The target was a DUF177 domain-containing protein from Campylobacterota.

Target sequence: MKISFDKISATPKSFNLALNDVVFSGALSKIDFNTVKLNGELKGDMEVCCDRCGIVFKTAIEQPLNLELSQKIGQNKDNLDIIEFLNGTIDLEYILQSEIDSIRSSYYYCQKCDGIEEFEVEI

Starting nanobody, numbered sequentially rather than by an antibody scheme: QVQLQESGGGLVQPGGSLRLSCAASGSPISDYDVGWYRQAPGKQRELVAAIFIGGGTNYADSVKGRFTISRDNAKNTVYLQMNSLKPEDTAVYYCTAATWDDDEDYWGQGTQVTVSS

Predicted complex (target, then binder):
């Protein structure tokens, strides 16, 4: 889903996008001439690998995603929440996939491997 | 394609309540994301509340818990219920509507809300 910068206005316009059991929903609004605010949420399930045993399992996702999207290339590198866009379009599918990839880079433990307590037996 | 008419503004004492109405004509209001903006003299306009096509809502922090936005599709009208009003809520309130099919927002003419003793 690609959205032209020129279609975004001061009144927030809502969107809803799904990819692989993850729903990305929210609204886009124009802050100033070059900048769009994205206020949204990722919600759903994704498959991850257990970092202890390697089995694939589903984990629930529910987290906010709030970004500033800038038309201006090379703008302020000190703000990690600023994302630059090119050719006057915002690619919501690209943003969603990038966030999914980032979430997958975390450590995950399946139910069998998580919360296990060890007992030490002394002789 | 949609025309918006605000009503329900007026003078009210601090702690009082008002209900603003945004009546739509020309198109179903349910096809739009709808916002309420306000602008006090000498200040920039600010978004107060929004109600989205899917029914979700959003509020400015300054009005959370005091204001409620709602939509009545049968009357083609969006409401802003304003409770526990404060002098800082004094402003002209504008109803707006937006859709991805149009590049520009639709705006009402505004209605004055004055909170004063």
């Amino acid at each position: 889903m690609k959205i032209s910068f020129d279609k975004i206005s001061a009144t927030p316009k809502s969107f809803n996008l799904a990819l692989n059991d993850v729903v990305f929903s929210g609204a886009l609004s124009k802050i100033d001439f070059n900048t769009v605010k994205l206020n949204g949420e990722l919600k759903g399930d994704m498959e991850v690998c257990c970092d202890r045993c390697g089995i694939v399992f589903k984990t629930a996702i529910e987290q906010p995603l709030n970004l500033e999207l800038s038309q201006k290339i090379g703008q302020n590198k000190d703000n990690l929440d600023i994302i630059e866009f090119l050719n006057g379009t915002i690619d919501l599918e690209y943003i969603l996939q990038s966030e999914i990839d980032s979430i997958r880079s975390s450590y995950y433990y399946c139910q069998k491997c998580d919360g296990i307590e060890e007992f030490e037996v002394e002789i | 394609q949609v025309q918006l008419q605000e009503s329900g503004g007026g003078l009210v004492q601090p702690g009082g309540s008002l209900r603003l109405s945004c009546a739509a004509s020309g198109s179903p209001i349910s096809d739009y994301d709808v916002g309420w903006y306000r602008q006090a003299p000498g200040k920039q306009r600010e978004l107060v509340a929004a109600i989205f096509i899917g029914g979700g809502t959003n509020y400015a922090d300054s009005v959370k818990g005091r204001f409620t936005i709602s939509r009545d599709n049968a009357k083609n009208t969006v409401y802003l219920q304003m409770n526990s009003l404060k002098p800082e809520d004094t402003a002209v309130y504008y109803c707006t509507a937006a859709t991805w099919d149009d590049d520009e927002d639709y705006w009402g003419q505004g209605t004055q809300v004055t909170v004063s003793s």

Every structure and outcome described here was computed, not measured.

## Step 1: D102Y and D105N

Relative to the starting design, the first incumbent, D102Y with D105N made the nanobody a far poorer predicted binder. In the binder's CDR3 loop, Asp102 had hydrogen-bonded through its backbone to target Lys13, and Asp105 had bonded to target Ser9 and Thr11. The variant could not be placed reliably on the target. Removing negative charge near the target's lysines may have hurt, but neither replacement could be blamed individually.

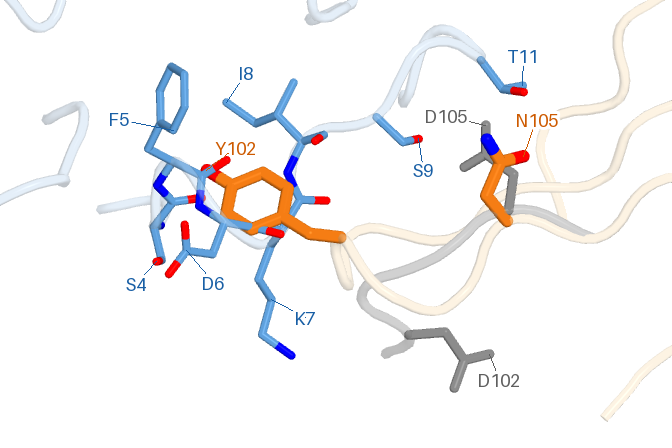
D102Y and D105N overlaid on the earlier pose near target Lys7, Ser9 and Thr11, with old side chains gray, new ones orange and target residues blue. The close-ups each come from a single predicted structure, whose polar contacts are dashed; some don't hold up in repeat predictions, and the text doesn't count them.

## Step 2: I53V, T96L and T99P

What I53V, T96L and T99P produced was much weaker predicted binding, with no dependable pose. Binder Ile53, in CDR2, had only grazed target Ser14, while in CDR3 Thr96 had hydrogen-bonded to target Thr11 and the Thr99 backbone to target Lys13. Leucine lacks a hydroxyl and proline restricts the backbone, so either might have disturbed these bonds.

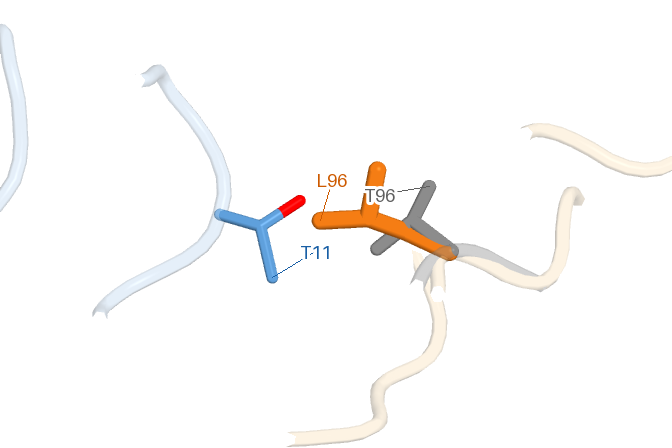
T96L overlaid on the earlier pose beside target Thr11.

## Step 3: W100I

In silico, the W100I variant's affinity declined sharply relative to the incumbent. Trp100 in CDR3 had rested against target Ile3, Lys7, Ile8, Lys13 and Leu28, with hydrogen bonds to Lys7 and the Ser14 backbone. With isoleucine, no convincing complex emerged. In this setting, the smaller side chain apparently could not stand in for the broad indole ring.

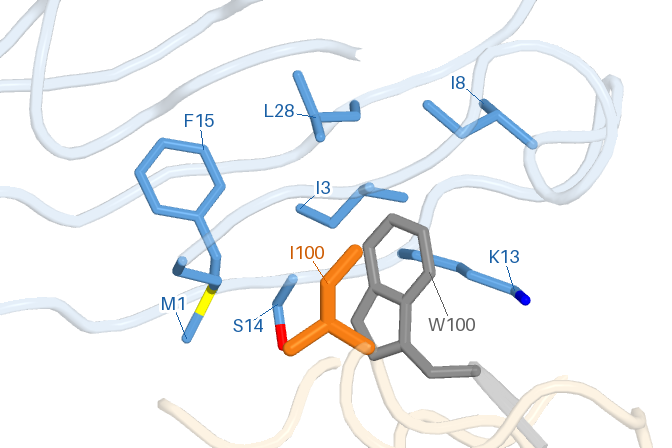
W100I among target Ile3, Ile8, Lys13, Ser14 and Leu28.

## Step 4: F52L, I53L and W100I

When F52L, I53L and W100I were applied together, the hold on the target was predicted to strengthen, and this variant became the incumbent. In CDR2, Leu52 kept the phenylalanine's contact with target Pro12 but gave up Ser14 and Ala27, while Leu53 settled against Ser14. Binder Ile100 touched only target Ile3 and Lys13. Elsewhere, framework Tyr37 shifted its hydrogen bonding from target Ala10 to Thr11.

The same W100I had been very costly alone, so one or both CDR2 replacements changed what it was worth, perhaps by letting the nanobody sit differently.

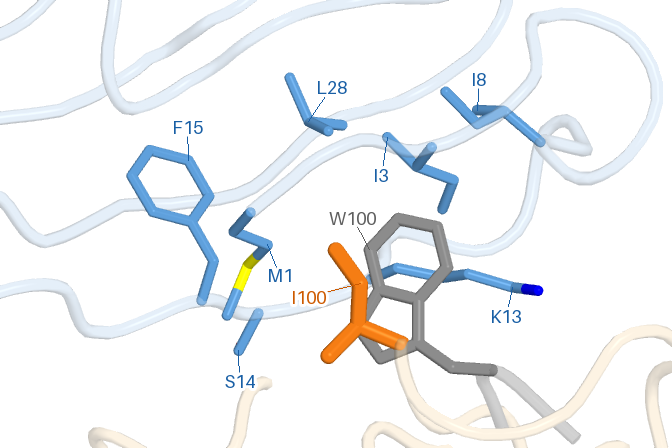
W100I with target Ile3, Lys13, Phe15 and Leu28.

## Step 5: D33V, I100L and D105S

Compared with the incumbent, D33V, I100L and D105S made a far poorer binder in the prediction, one without a trustworthy pose. Asp33 in CDR1 had lain along target Pro12, Lys13 and Ser14, hydrogen-bonding to the serine's side chain and backbone. Binder Asp105 had bonded to target Ser9 and formed a salt bridge with Lys13. Valine's side chain cannot hydrogen-bond and serine has no charge, so lost polar contacts were a plausible cause, though reshaping position 100 may also have mattered.

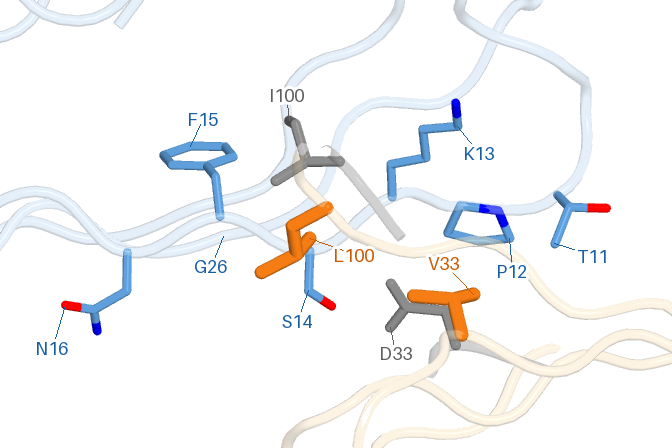
I100L and D33V overlaid on the earlier pose near target Pro12, Lys13, Ser14 and Phe15.

## Step 6: D33E, A98T and D105S

What came of D33E, A98T and D105S was far weaker computed binding and no clear placement. Glutamate kept the charge of binder Asp33 but carried it farther out, possibly overshooting target Ser14. Threonine added bulk where CDR3's Ala98 had fitted against target Thr11 and Lys13, and the charge at binder position 105 was removed again. Any of these could have contributed.

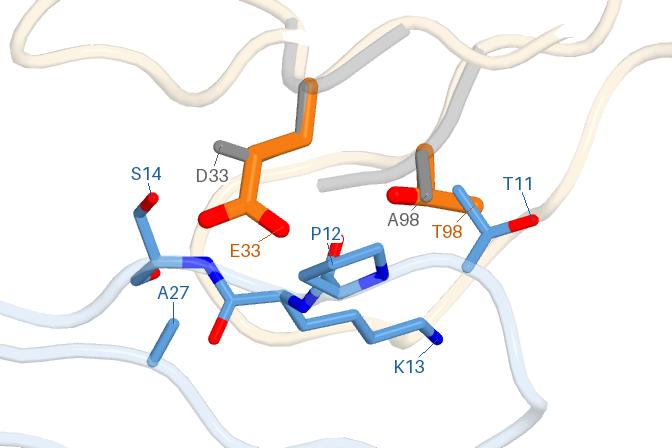
D33E and A98T overlaid on the earlier pose along target Thr11, Pro12, Lys13 and Ser14.

## Step 7: D33T, L53T and I100L

The modelled affinity of the D33T, L53T and I100L variant fell far below the incumbent's, and its position on the target was uncertain. Binder Asp33 and Leu53 had both met target Ser14, so shorter threonines may have loosened that patch from both sides. Leucine also moved the branch point of binder residue 100, which had leaned on target Ile3 and Lys13.

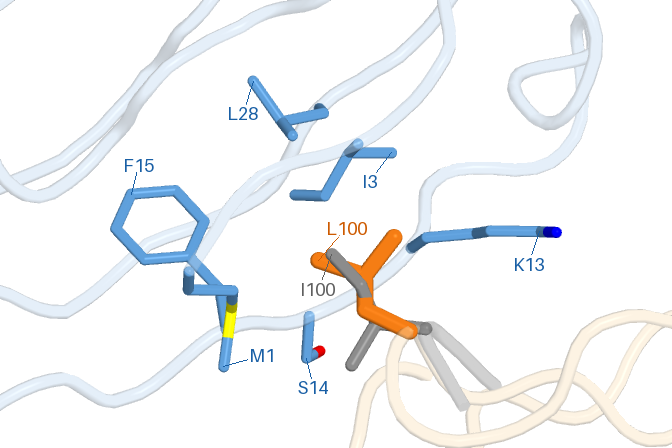
I100L near target Ile3, Lys13, Phe15 and Leu28.

## Step 8: N58R

With N58R applied, binding was expected to strengthen, and the replacement was carried forward. Asn58 in CDR2 had only brushed target Pro12. Arginine lay against that proline and reached on to hydrogen-bond with Ser29 and Asn39 in the target's strands. Its build probably explained the gain: a long hydrocarbon stem to cover the ring, tipped with hydrogen-bond donors for the polar residues beyond.

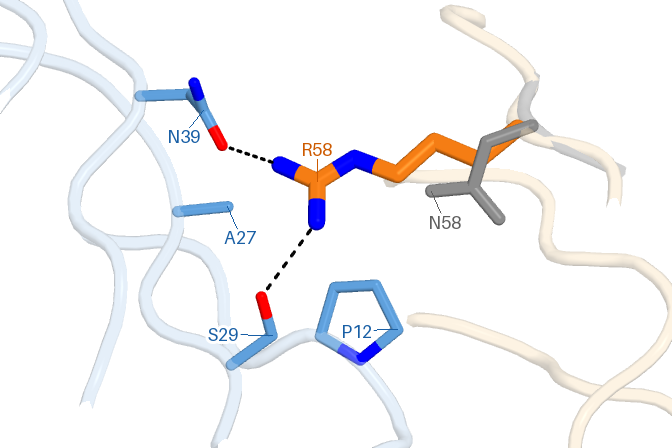
N58R with target Pro12, Ala27, Ser29 and Asn39.

## Step 9: A50G and R58Q

Relative to the incumbent, A50G with R58Q made the nanobody a poorer predicted binder. Glycine removed the methyl group that CDR2's Ala50 had set against target Pro12. Binder Gln58 scarcely reached that proline and made none of arginine's bonds to target Ser29 and Asn39. A new contact between binder Leu52 and target Ala27 evidently did not make up the difference.

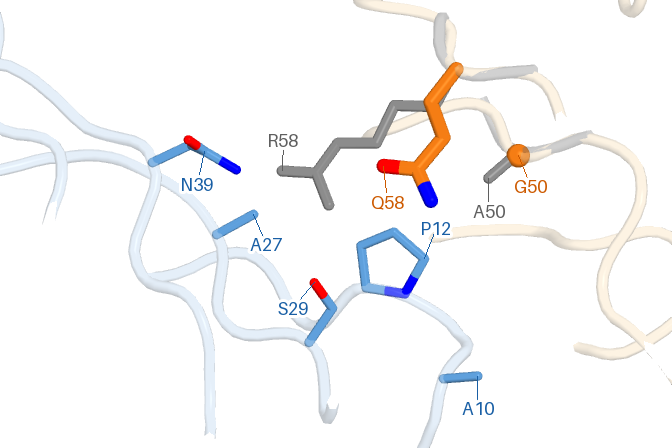
R58Q and A50G near target Pro12, Ser29 and Asn39.

## Step 10: D102E

What D102E produced was essentially unaltered predicted binding, so the incumbent kept Asp102. Either residue hydrogen-bonded to target Lys13 through its backbone. With that bond and the negative charge both preserved, the extra methylene seemed to matter little.

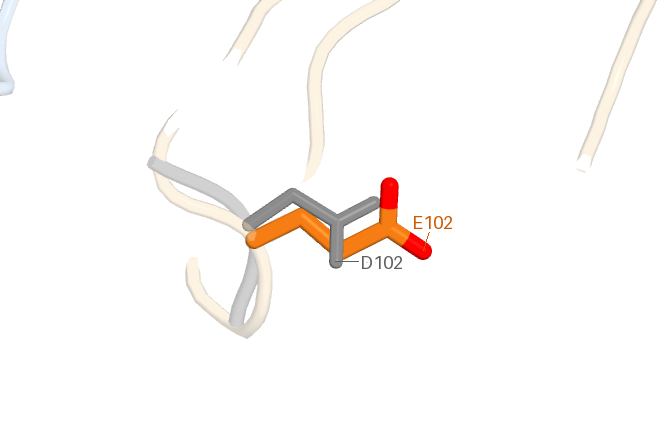
D102E, with no target residue close enough to be drawn.

## Step 11: L52M, T96R and A98Y

In silico, affinity dropped steeply with L52M, T96R and A98Y. Binder Met52 spread from target Pro12 to Lys13 and Ser14, and Tyr98 added a hydrogen bond to the target's Pro12 backbone. However, binder Arg96 lost threonine's bond to target Thr11, and Asp33 no longer nestled against target Pro12 and Lys13. The bulkier residues may have gained their contacts at the expense of a better overall fit.

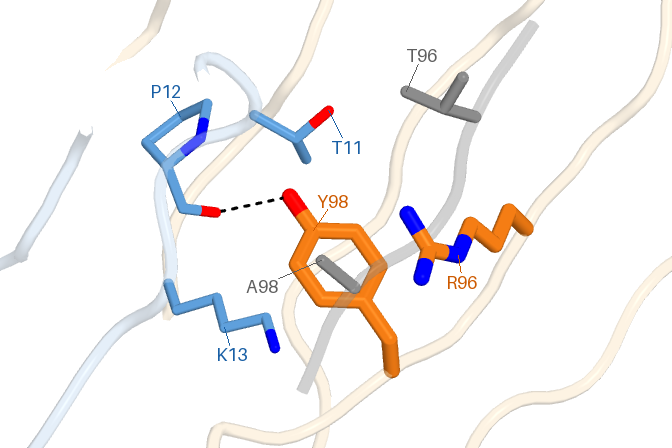
A98Y and T96R beside target Thr11, Pro12 and Lys13.

## Step 12: I100K and D105R

When I100K and D105R were introduced, binding was predicted to weaken greatly, and no credible pose remained. Binder Ile100 had offered a nonpolar surface to target Ile3 and Lys13, and Asp105 had hydrogen-bonded to target Ser9. Both replacements brought positive charge to a loop facing target Lys7 and Lys13, making repulsion a reasonable guess.

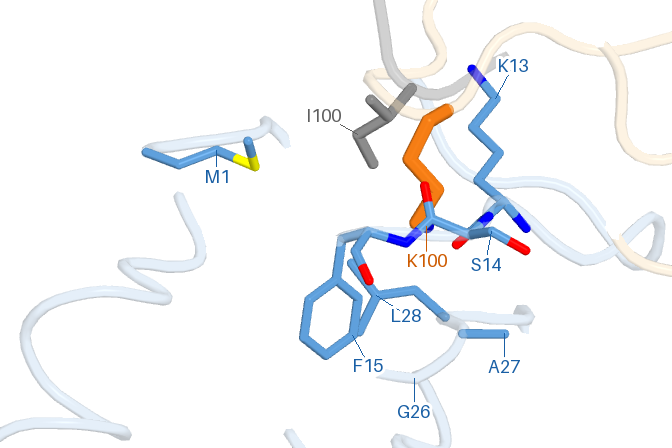
I100K overlaid on the earlier pose near target Met1, Lys13, Phe15 and Leu28.

## Step 13: T99Y and I100Y

Against the incumbent, T99Y with I100Y made a much poorer modelled binder that could not be positioned with confidence. Binder Thr99 had been in marginal contact with target Lys13, while Ile100 sat against Lys13 and Ile3. Adjacent tyrosines might have crowded this spot or reshaped CDR3, although the old contacts alone did not explain the loss.

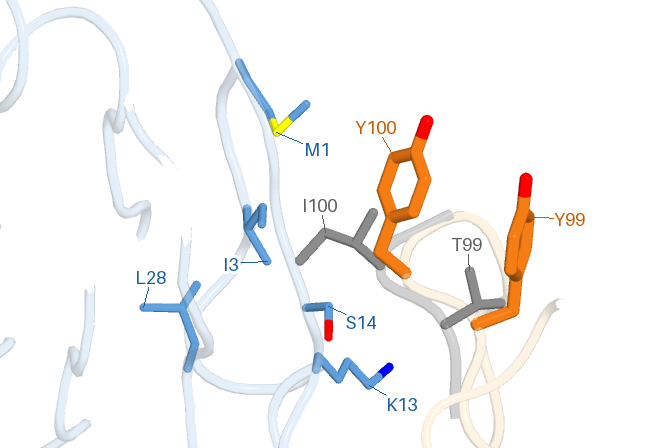
I100Y and T99Y with target Ile3, Lys13, Ser14 and Leu28.

## Step 14: D33E and I100A

What D33E and I100A yielded was far weaker predicted binding, without a reliable complex. Alanine left little side chain to meet target Ile3 and Lys13, and glutamate lengthened the residue that had bonded to target Ser14. Every variant altering binder Asp33 had fared badly, though always with other replacements alongside.

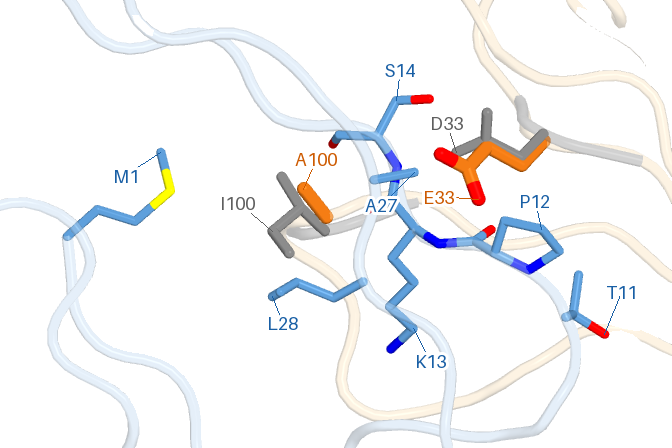
D33E and I100A overlaid on the earlier pose near target Pro12, Lys13 and Ser14.

## Step 15: G54D and D105N

The computed affinity of the G54D and D105N variant improved over the incumbent, and both replacements were kept. Asp54 in CDR2, like the glycine before it, made no lasting contact with the target, and binder Asn105 retained the hydrogen bond to target Ser9. Binder Asp103 gained a backbone bond to target Lys13, while Tyr37 lost touch with target Ala10.

These small shifts did not clearly explain the gain. They did show that an amide could serve at position 105 here, even though D105N had been part of the losing pair in step 1.

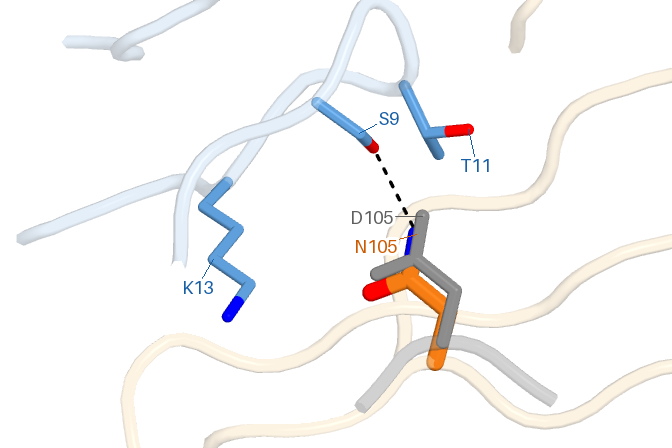
D105N beside target Ser9, Thr11 and Lys13.

## Step 16: D102L

Once D102L was applied, the grip on the target was expected to weaken greatly. Leu102 kept its backbone bond to target Lys13, but binder Asp103 lost its own, and Ala98 came away from target Thr11. Glutamate had been tolerated here, whereas leucine was not and tyrosine had appeared in a much poorer variant. That pattern suggested a role for negative charge, perhaps in shaping the loop or complementing the target's lysines.

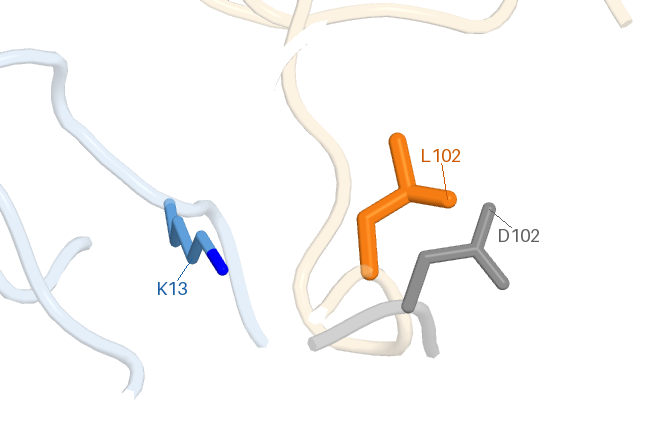
D102L next to target Lys13.

## Step 17: T96L and A98Q

Relative to the incumbent, T96L and A98Q made the nanobody a far poorer predicted binder, with no well-defined placement. Binder Thr96 had by now only skimmed target Thr11, but Ala98 fitted against Thr11 and Lys13. As in steps 2, 6 and 11, larger residues at these positions accompanied a large loss, hinting at limited room.

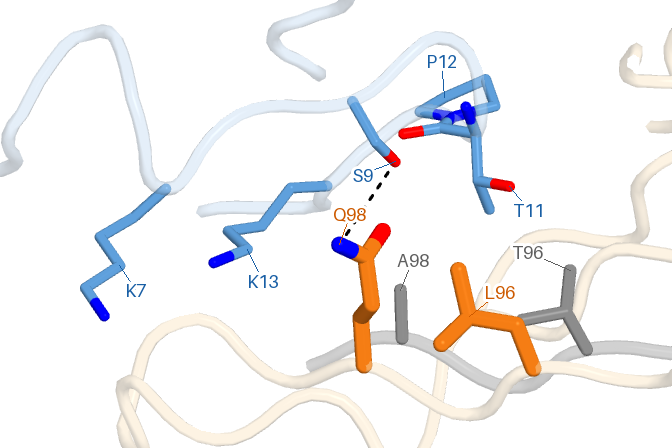
A98Q and T96L near target Ser9, Thr11, Pro12 and Lys13.

## Step 18: L52V

What L52V gave was about the same computed binding, and Leu52 stayed. Valine still met target Pro12, suggesting that a smaller aliphatic side chain was enough. Binder Arg58 lost its hydrogen bond to target Asn39 at no evident cost.

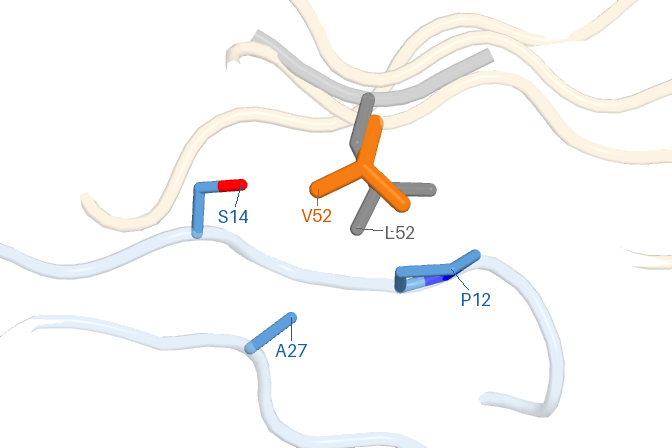
L52V with target Pro12, Ser14 and Ala27.

## Step 19: A50F

In silico, the A50F variant's affinity fell far below the incumbent's, and the replacement was dropped. No dependable pose was found. The methyl of binder Ala50 had sat directly against target Pro12, so a phenyl ring probably had nowhere to go without pushing the proteins apart.

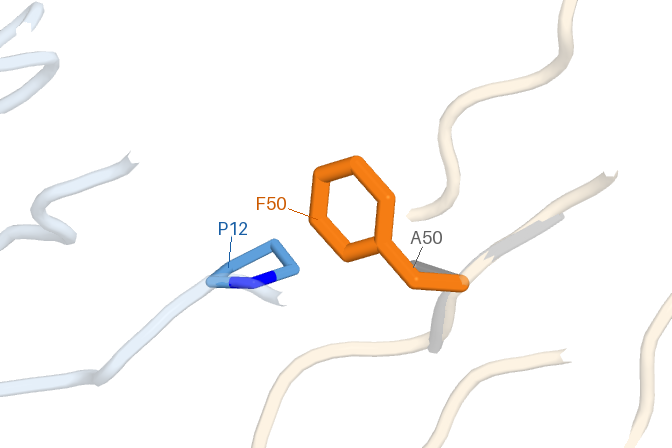
A50F overlaid on the earlier pose at target Pro12.

## The resulting design

The best design carried F52L, I53L, G54D, N58R, W100I and D105N. It was predicted to bind far better than the starting nanobody, with moderate confidence in the modelled interface.

Final sequence: QVQLQESGGGLVQPGGSLRLSCAASGSPISDYDVGWYRQAPGKQRELVAAILLDGGTRYADSVKGRFTISRDNAKNTVYLQMNSLKPEDTAVYYCTAATIDDDENYWGQGTQVTVSS

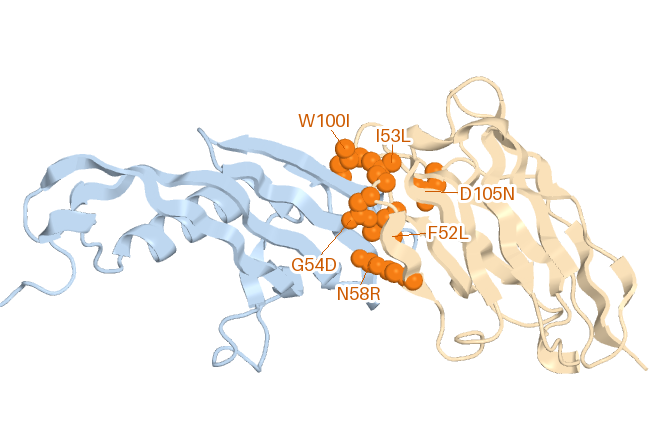
The whole final complex, with the target pale blue, the binder pale orange and side chains that differ from the start as orange spheres.

## What this target wants

The predictions favored a binder that followed the target from Lys7 to Ser14. Around target Pro12, they preferred a small alanine at binder position 50, an aliphatic leucine or valine at 52, and an arginine at 58 reaching target Ser29 and Asn39. That arginine was the only gain traced to a single replacement. Binder Asp33 and Leu53 held target Ser14, while framework Tyr37 hydrogen-bonded to target Thr11.

In CDR3, the favored pattern was compact residues at 96 and 98, an acid at 102, and aspartate or asparagine at 105 for target Ser9. Isoleucine at 100 suited target Ile3 and Lys13, but only once CDR2 had changed too. Binder Asp103 and Glu104 met target Lys7, the latter through a salt bridge.

The clearest things to avoid were a bulky ring at binder position 50 and a hydrophobic residue in place of the acid at 102. Less certainly, because these replacements came in groups, the predictions also disfavored replacing Asp33, enlarging 96 or 98, and adding positive charge to CDR3.